The target is a DUF4440 domain-containing protein from Actinomycetota.

Target sequence: MTAEIELMEERRWQAMIDKDIDALNALLHAQMRYTHSNATVDTKDSYITAIKNKVFDYRNVETKDTEIQLIGENDLGLVNGQALISVLAGGRELTLDCRYTCLWKHTDNGWQFLAWHNTPLPK

Starting minibinder sequence: NDDLNEEVDYSPEELEKIQDMVGALMDAAEEGVLDLYAVLDELMKKYGVKSRHARHLTMAGVSPF

Predicted complex (target, then binder):
């Protein structure tokens, strides 16, 4: 476990909620792939476009059971956890409770977010 | 041009159309429609939206998690 990746996770969620485009540009890796729960895949730039234009309007995130593992040559942070995500999209307030896996890559510019996948919990 | 490797600026009018299409796709999904891309292509024709970037953004907006 590393406190740096915990901090980066908190910063990413907050940047999404605040629509902090400068923070997102710093936190997201240029080669990021964000796989949505309907299998649509965003790049860094298409994801930021969606947030900037409020097509995804993230309102709140609550996480639990977060596990962080350093792998490779300690340059990859593998995160597994549960997230309850609230978002406004299509004029509707939506929530998803999911198990997620994501990756952080250590770079010359610090830790950057590389990948996202989730599986919704059954209701 | 629908290059997902660049940020795209949308007009307020285009964003309203995209949000309307997202909502309509959510309705179709709730009704059990299986081919949401076919519905999206019809919606894009109706709204006069031709950009493949907007097509992608709309489908991503249906499930923004």
């Amino acid at each position: 476990m590393t406190a740096e990746i915990e901090l980066m996770e908190e910063r990413r969620w907050q940047a999404m909620i605040d629509k902090d485009i400068d923070a997102l540009n710093a936190l997201l890796h240029a080669q990021m792939r964000y796989t949505h729960s309907n299998a649509t895949v965003d790049t860094k730039d298409s994801y930021i476009t969606a947030i900037k234009n409020k097509v995804f309007d993230y309102r709140n995130v609550e996480t639990k059971d977060t596990e962080i593992q350093l792998i490779g040559e300690n340059d990859l942070g593998l995160v597994n956890g549960q997230a309850l995500i609230s978002v406004l999209a299509g004029g509707r307030e939506l929530t998803l409770d999911c198990r997620y896996t994501c990756l952080w890559k250590h770079t010359d510019n610090g830790w950057q977010f590389l990948a996202w996948h989730n599986t919704p919990l059954p209701k | 041009n629908d290059d997902l490797n660049e940020e795209v600026d949308y007009s307020p009018e285009e964003l309203e159309k995209i949000q309307d299409m997202v909502g309509a796709l959510m309705d179709a999904a709730e009704e059990g429609v299986l081919d949401l891309y076919a519905v999206l292509d019809e919606l894009m024709k109706k709204y006069g939206v031709k950009s493949r970037h907007a097509r992608h953004l709309t489908m991503a907006g249906v499930s923004p998690f």

None of these binders has been made or assayed, so every structure and binding effect is a prediction.

## Trial 1: L57H

Is the binder mutation L57H predicted to enhance affinity, reduce it, or be neutral?

It is predicted to reduce affinity greatly, so the starting design stays. L57, in the binder's third helix, rests against target A50 and V55. With histidine there, the binder has no reliable placement, probably because a polar ring suits this small hydrophobic patch poorly.

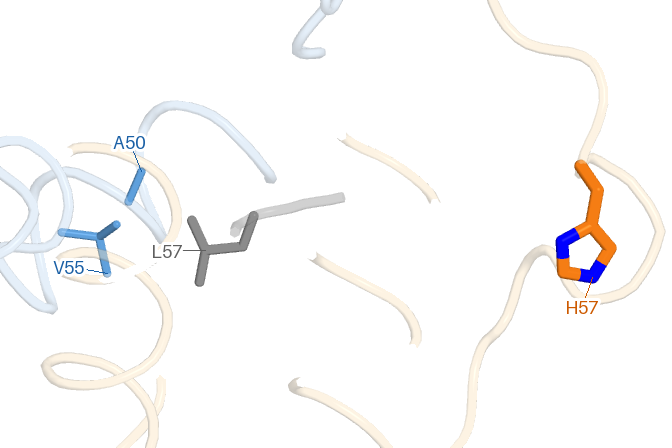
L57H overlaid on the earlier pose near target A50 and V55, with the old side chain gray, the new one orange and target residues blue. Only one of the repeated predictions is pictured each time, with dashes for its possible hydrogen bonds; the discussion ignores those that don't recur across predictions.

## Trial 2: E6L+P64I

Does predicted binding survive E6L+P64I intact?

No, it weakens sharply, and both mutations are dropped. In the binder's N-terminal loop, the E6 backbone hydrogen-bonds to target D45. In its C-terminal tail, P64 nestles against target F56, V87 and L94 and bonds through its backbone to Y58. The variant yields no dependable complex. Proline's rigidity may shape the tail, but either mutation could be responsible.

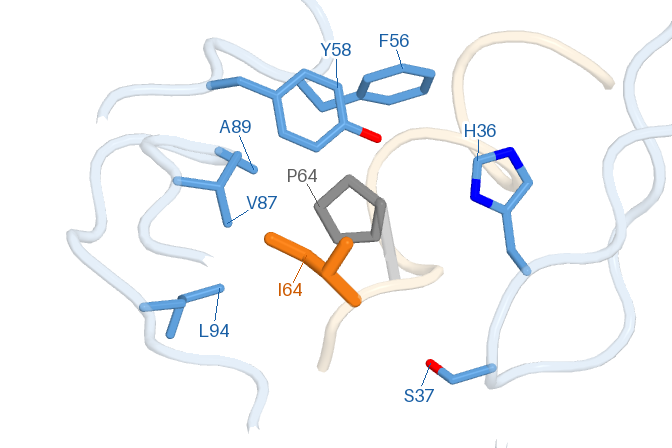
P64I among target F56, Y58, V87 and L94.

## Trial 3: V22I

Relative to the best design so far, is the V22I variant modelled as a tighter or a looser binder?

Tighter, and V22I is carried forward. This residue in the binder's first helix touches target G90 both before and after, while binder I18 loses contact with target V55. The extra carbon may fill space beside the glycine, though the contacts do not clearly explain the gain.

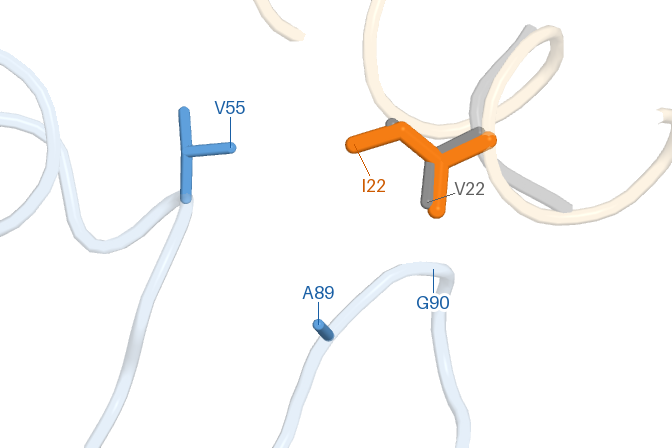
V22I beside target V55, A89 and G90.

## Trial 4: L4P+L57H

Is L4P+L57H a predicted gain, loss, or wash?

A large loss, and the pair is discarded. Binder L4, in the N-terminal loop, lies against target S46 and makes a backbone hydrogen bond to T43, while binder L57 covers target A50 and V55. The variant cannot be placed with confidence. Proline may distort the loop, but L57H was very damaging alone and could account for the result.

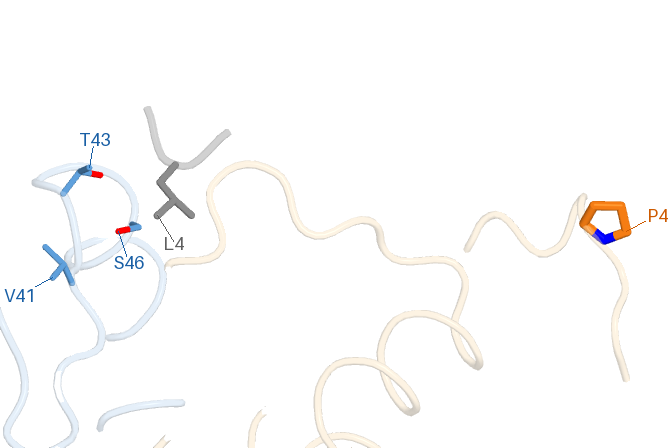
L4P overlaid on the earlier pose near target V41, T43 and S46.

## Trial 5: E6D+Q19M

What is the expected binding outcome of E6D+Q19M?

Probably much diminished binding, so neither is kept. Binder E6 only grazes target D45 and T49 in the best design so far, whereas Q19, in the first helix, hydrogen-bonds to the target backbone at K54 and G90. Methionine lacks the amide for those bonds. That is a plausible cause, but the variant's position is uncertain and E6D may contribute.

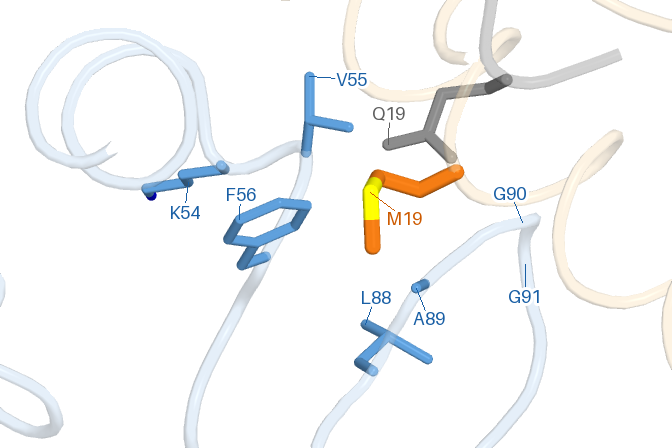
Q19M overlaid on the earlier pose near target K54, V55 and G90.

## Trial 6: P64T+F65L

Is the predicted interaction with the target reinforced by P64T+F65L?

No, it is likely undermined, and the tail stays as it was. Binder T64 keeps proline's contacts with target F56 and V87 and adds A89, but loses L94 and the bond to Y58. Binder F65 sits against target I85, V87, L94, T95 and L96, its backbone bonding to H36 and N118; leucine merely brushes R92 and L94. This hydrophobic strand surface may need the larger ring, although the two effects cannot be separated.

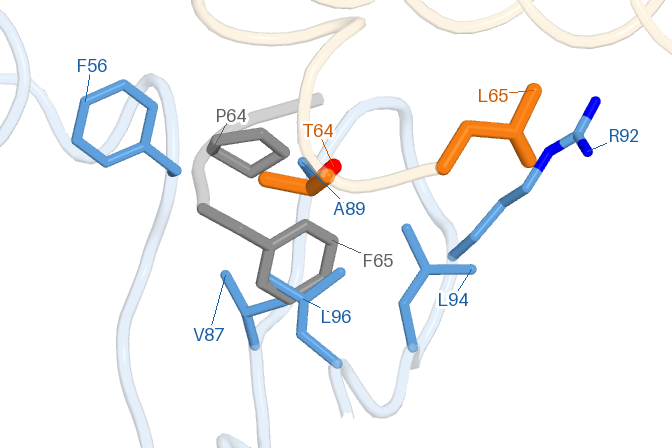
P64T+F65L near target F56, V87, R92 and L94, with the old binder overlaid on the new pose.

## Trial 7: L57H

With V22I in place, would you class L57H as enhancing, reducing, or neutral for predicted affinity?

Strongly reducing, so leucine stays. Binder L57 again starts out against target A50 and V55, and the histidine variant again finds no convincing fit. The improvement in the first helix does not appear to make up for polarity at this patch.

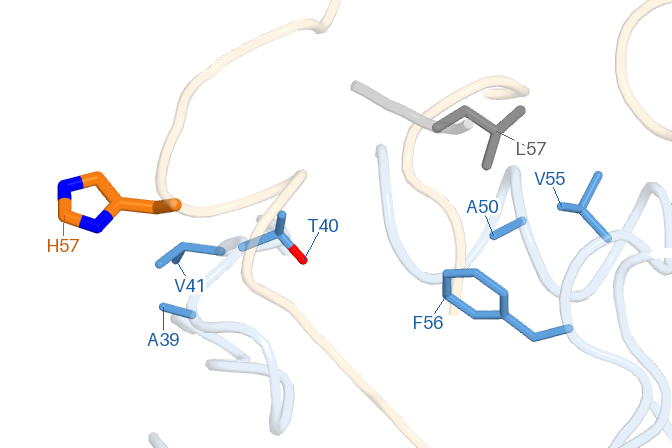
L57H overlaid on the earlier pose near target T40, A50, V55 and F56.

## Trial 8: E7I+L15V

Does modelled binding come through E7I+L15V intact?

Yes, and it improves, so both join V22I in the best design so far. In the binder's loop, E7 puts a negative charge near target D45, whereas I7 packs against D45 and I48. In the first helix, L15 rests on target N53, while V15 only skims N53 and V55. Binder V8 and Y10 gain backbone hydrogen bonds to target N53, and Y10 also leans on it. Trading repulsion for packing is a likely benefit, but neither mutation is tested alone.

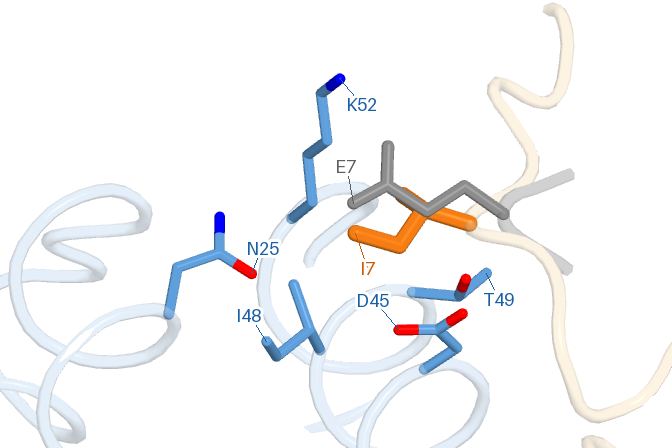
E7I beside target D45, I48, T49 and K52.

## Trial 9: L4H

Compared with the best design so far, is the L4H variant predicted to bind more tightly or more loosely?

More loosely, and L4 is retained. Histidine preserves the backbone bond to target T43 but gives up both the packing and the backbone pairing with S46. Binder L57 also loses touch with target F56. Leucine's shape may help seat the loop at the start of the target helix.

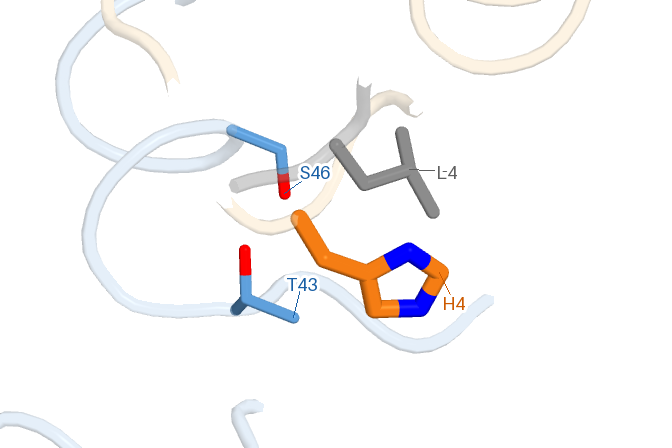
L4H next to target T43 and S46.

## Trial 10: I22K+F65Y

For computed binding, is I22K+F65Y a gain, a loss, or a wash?

A loss, and neither is adopted. Binder K22 reaches target V55 and A89 as well as G90. Binder Y65, however, leaves phenylalanine's hydrophobic site and its backbone bonds to target Y34, W116 and N118, making only glancing contact with P120. The site may have no room for a hydroxyl, though the new charge at position 22 could also hurt.

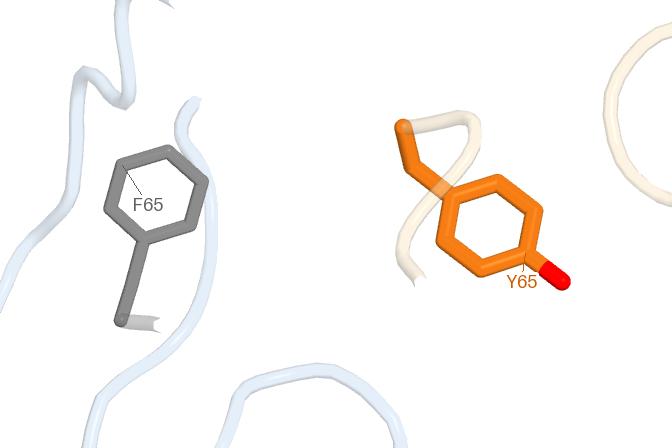
F65Y with the old binder overlaid on the new pose and no target residue near enough to draw.

## Trial 11: D9Q+P64V

What is D9Q+P64V expected to do to binding?

Probably diminish it greatly, so the pair is set aside. Binder loop residue D9 forms a salt bridge with target K52; glutamine replaces this with packing on K52 and a hydrogen bond to N53. Binder V64 still meets target F56 and V87 but loses L94 and the Y58 bond. Both the missing charge and a less constrained tail could matter.

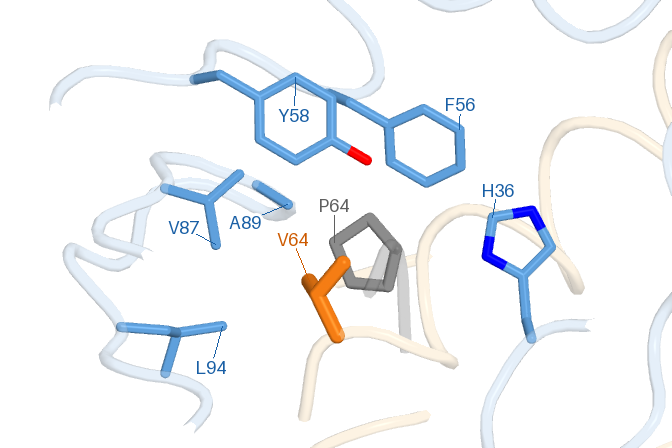
P64V among target F56, Y58, V87 and L94.

## Trial 12: I7E+V8E

Is I7E+V8E expected to reinforce the interaction?

No, it likely undermines it severely, and both are rejected. Binder I7's packing against target D45 and I48 disappears, and V8's backbone bonds to target T49 and N53 fade to faint contact. Binder L4 and E6 lose their backbone bonds too. Adding negative charge to an already acidic loop near target D45 plausibly peels it away.

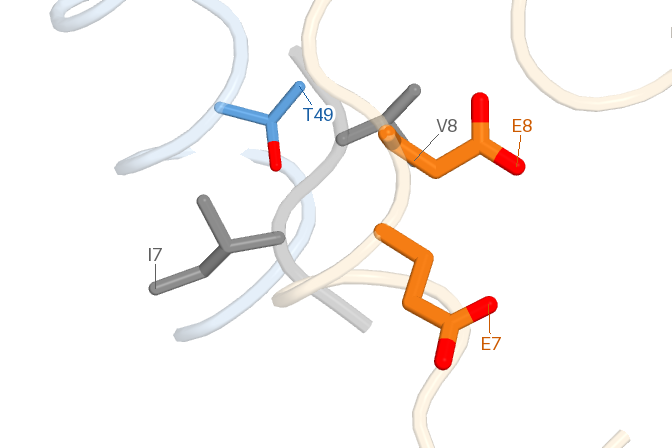
I7E+V8E near target T49, with the old binder overlaid on the new pose.

## Trial 13: D9Y+D27F

Is the predicted effect of D9Y+D27F affinity-enhancing, affinity-reducing, or neutral?

Affinity-reducing, by a wide margin, so both aspartates stay. Binder D9 pairs with target K52, and binder D27, in the first helix, with target R92. Uncharged rings cannot form these salt bridges, which may be why no trustworthy bound arrangement emerges. Each mutation's share is unknown.

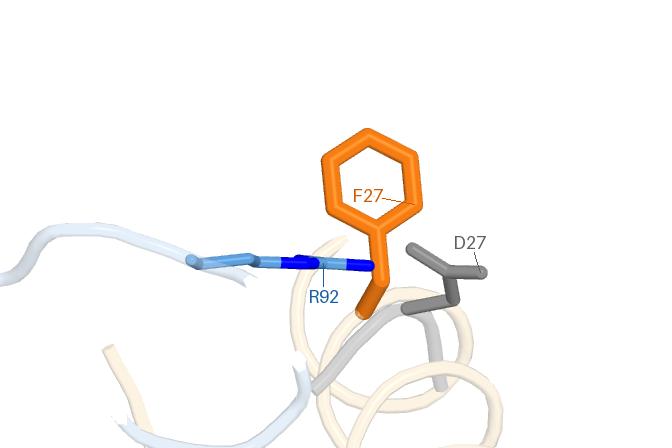
D27F overlaid on the earlier pose beside target R92.

## Trial 14: L4K+D27Y

Is binding predicted to survive L4K+D27Y intact?

No, it weakens, and neither is carried forward. Unlike leucine, which holds target T43 and S46, binder K4 makes no lasting contact. Binder Y27 lies against target R92 without the salt bridge, and binder G23 loses its backbone bond to that arginine. The damage could come from either site.

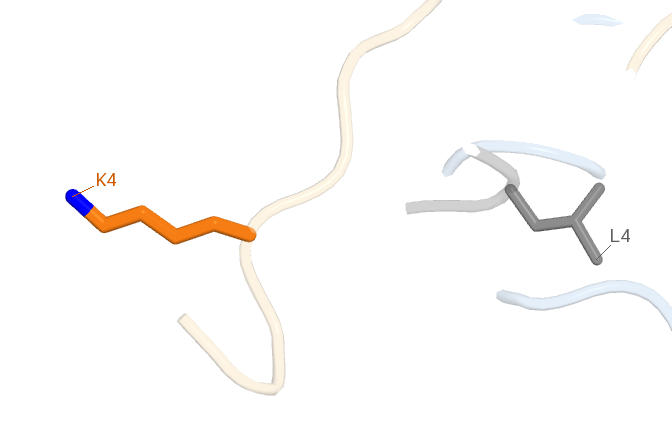
L4K with the old binder overlaid on the new pose and no target residue within drawing range.

## Trial 15: V8Y

Against the best design so far, is the V8Y variant computed to be a tighter or a looser binder?

Far looser, so valine remains. The binder's V8 backbone bonds to target T49 and N53, whereas tyrosine only just reaches K52. In the tail, binder S63 and F65 lose backbone bonds to target H36 and W116, respectively. A compact, beta-branched residue may set the loop's shape even when its backbone makes the contacts.

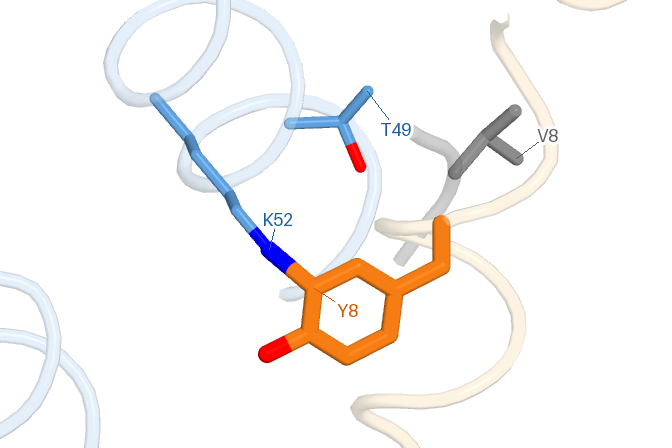
V8Y near target T49 and K52.

## Trial 16: L4A+E6D

What binding outcome should be expected from L4A+E6D?

Probably diminished binding, and the pair is dropped. Binder A4 maintains none of leucine's contacts with target T43 and S46. Binder D6 loses the backbone bond to target D45 and brings its own negative charge close to it. Lost packing and added repulsion may both loosen the loop.

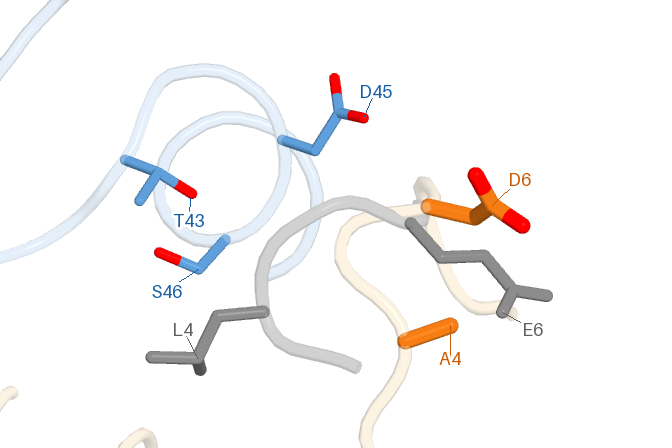
L4A+E6D beside target T43, D45 and S46.

## Trial 17: D27E

Is the modelled interaction likely to be reinforced by D27E?

No, it is likely undermined badly, so D27 stays. Glutamate keeps the salt bridge to target R92 and adds packing there, but the binder shifts. Its first helix gains contacts with target V55, A89 and G90, while its L4 lets go of target T43 and S46. The longer side chain may satisfy R92 at the expense of the distant loop.

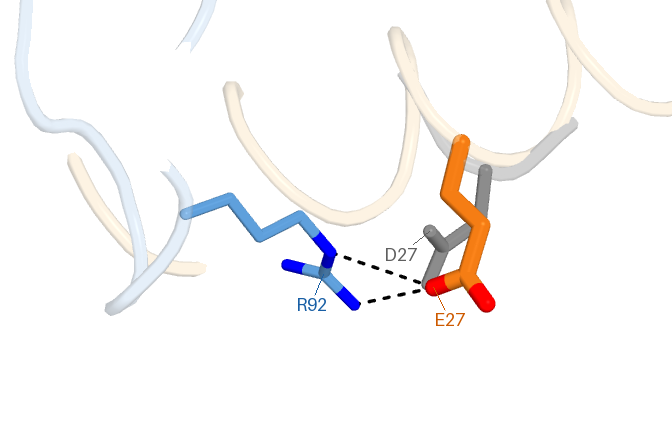
D27E beside target R92, with the old binder overlaid on the new pose.

## Trial 18: Y10N+S63R

Does Y10N+S63R come out as a predicted gain, loss, or wash?

A heavy loss, and neither is kept. Binder Y10 lies against target T49 and N53, with a backbone bond to N53. In the tail, binder S63 hydrogen-bonds to target H36 and S37 and touches N38. The variant has no well-defined position. Arginine may crowd serine's site and asparagine may offer too little surface, but neither effect is isolated.

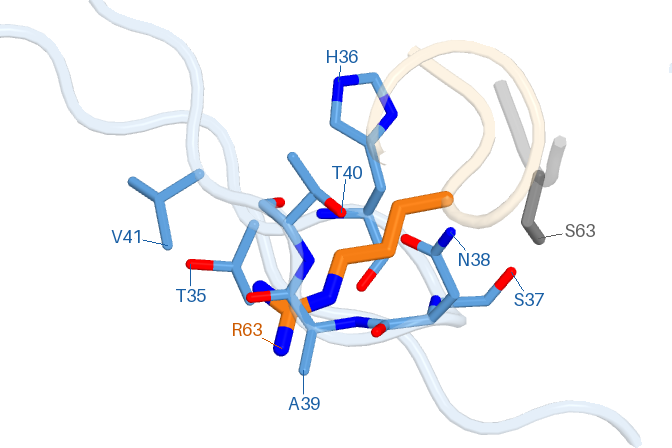
S63R overlaid on the earlier pose near target H36, S37 and N38.

## What the predictions favor

The best design overall carries E7I+L15V+V22I. It is predicted to bind far better than the start, with a confidently modelled interface.

Final sequence: NDDLNEIVDYSPEEVEKIQDMIGALMDAAEEGVLDLYAVLDELMKKYGVKSRHARHLTMAGVSPF

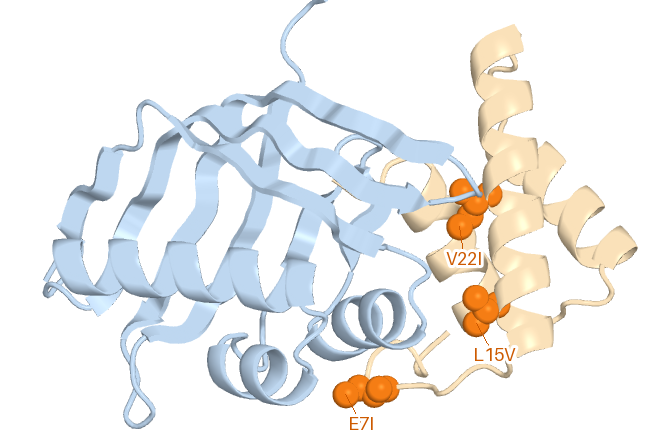
The whole final complex, with the target pale blue, the binder pale orange and the side chains changed by E7I+L15V+V22I as orange spheres.

The predictions favor nonpolar binder side chains on the target's hydrophobic patches: L57 against target A50, V55 and F56, and P64 and F65 on the surface around target V87 and L94. Histidine at 57 is harmful on its own. Every replacement in the S63, P64 and F65 tail also fares worse, though always alongside another mutation. Binder H56, M59 and A60 add contacts along target N38 to D42 but are untested.

Along the target helix from D45 to N53, the favored binder loop makes backbone hydrogen bonds, with leucine at 4, nonpolar isoleucine at 7, compact valine at 8, aspartate at 9 facing target K52, and tyrosine at 10. Of these, only positions 4 and 8 are probed by single mutations.

In the binder's first helix, the favored pattern is an amide at 19 for the target backbone, isoleucine at 22 against target G90, and a short acidic side chain at 27 for target R92, which the untested M26 and E30 also contact.

The predictions argue against extra negative charge near target D45, polar groups on the hydrophobic patches, and a bulky ring at binder position 8. They also favor keeping aspartate at binder position 27, where even a side chain of the same charge and one more carbon fares much worse.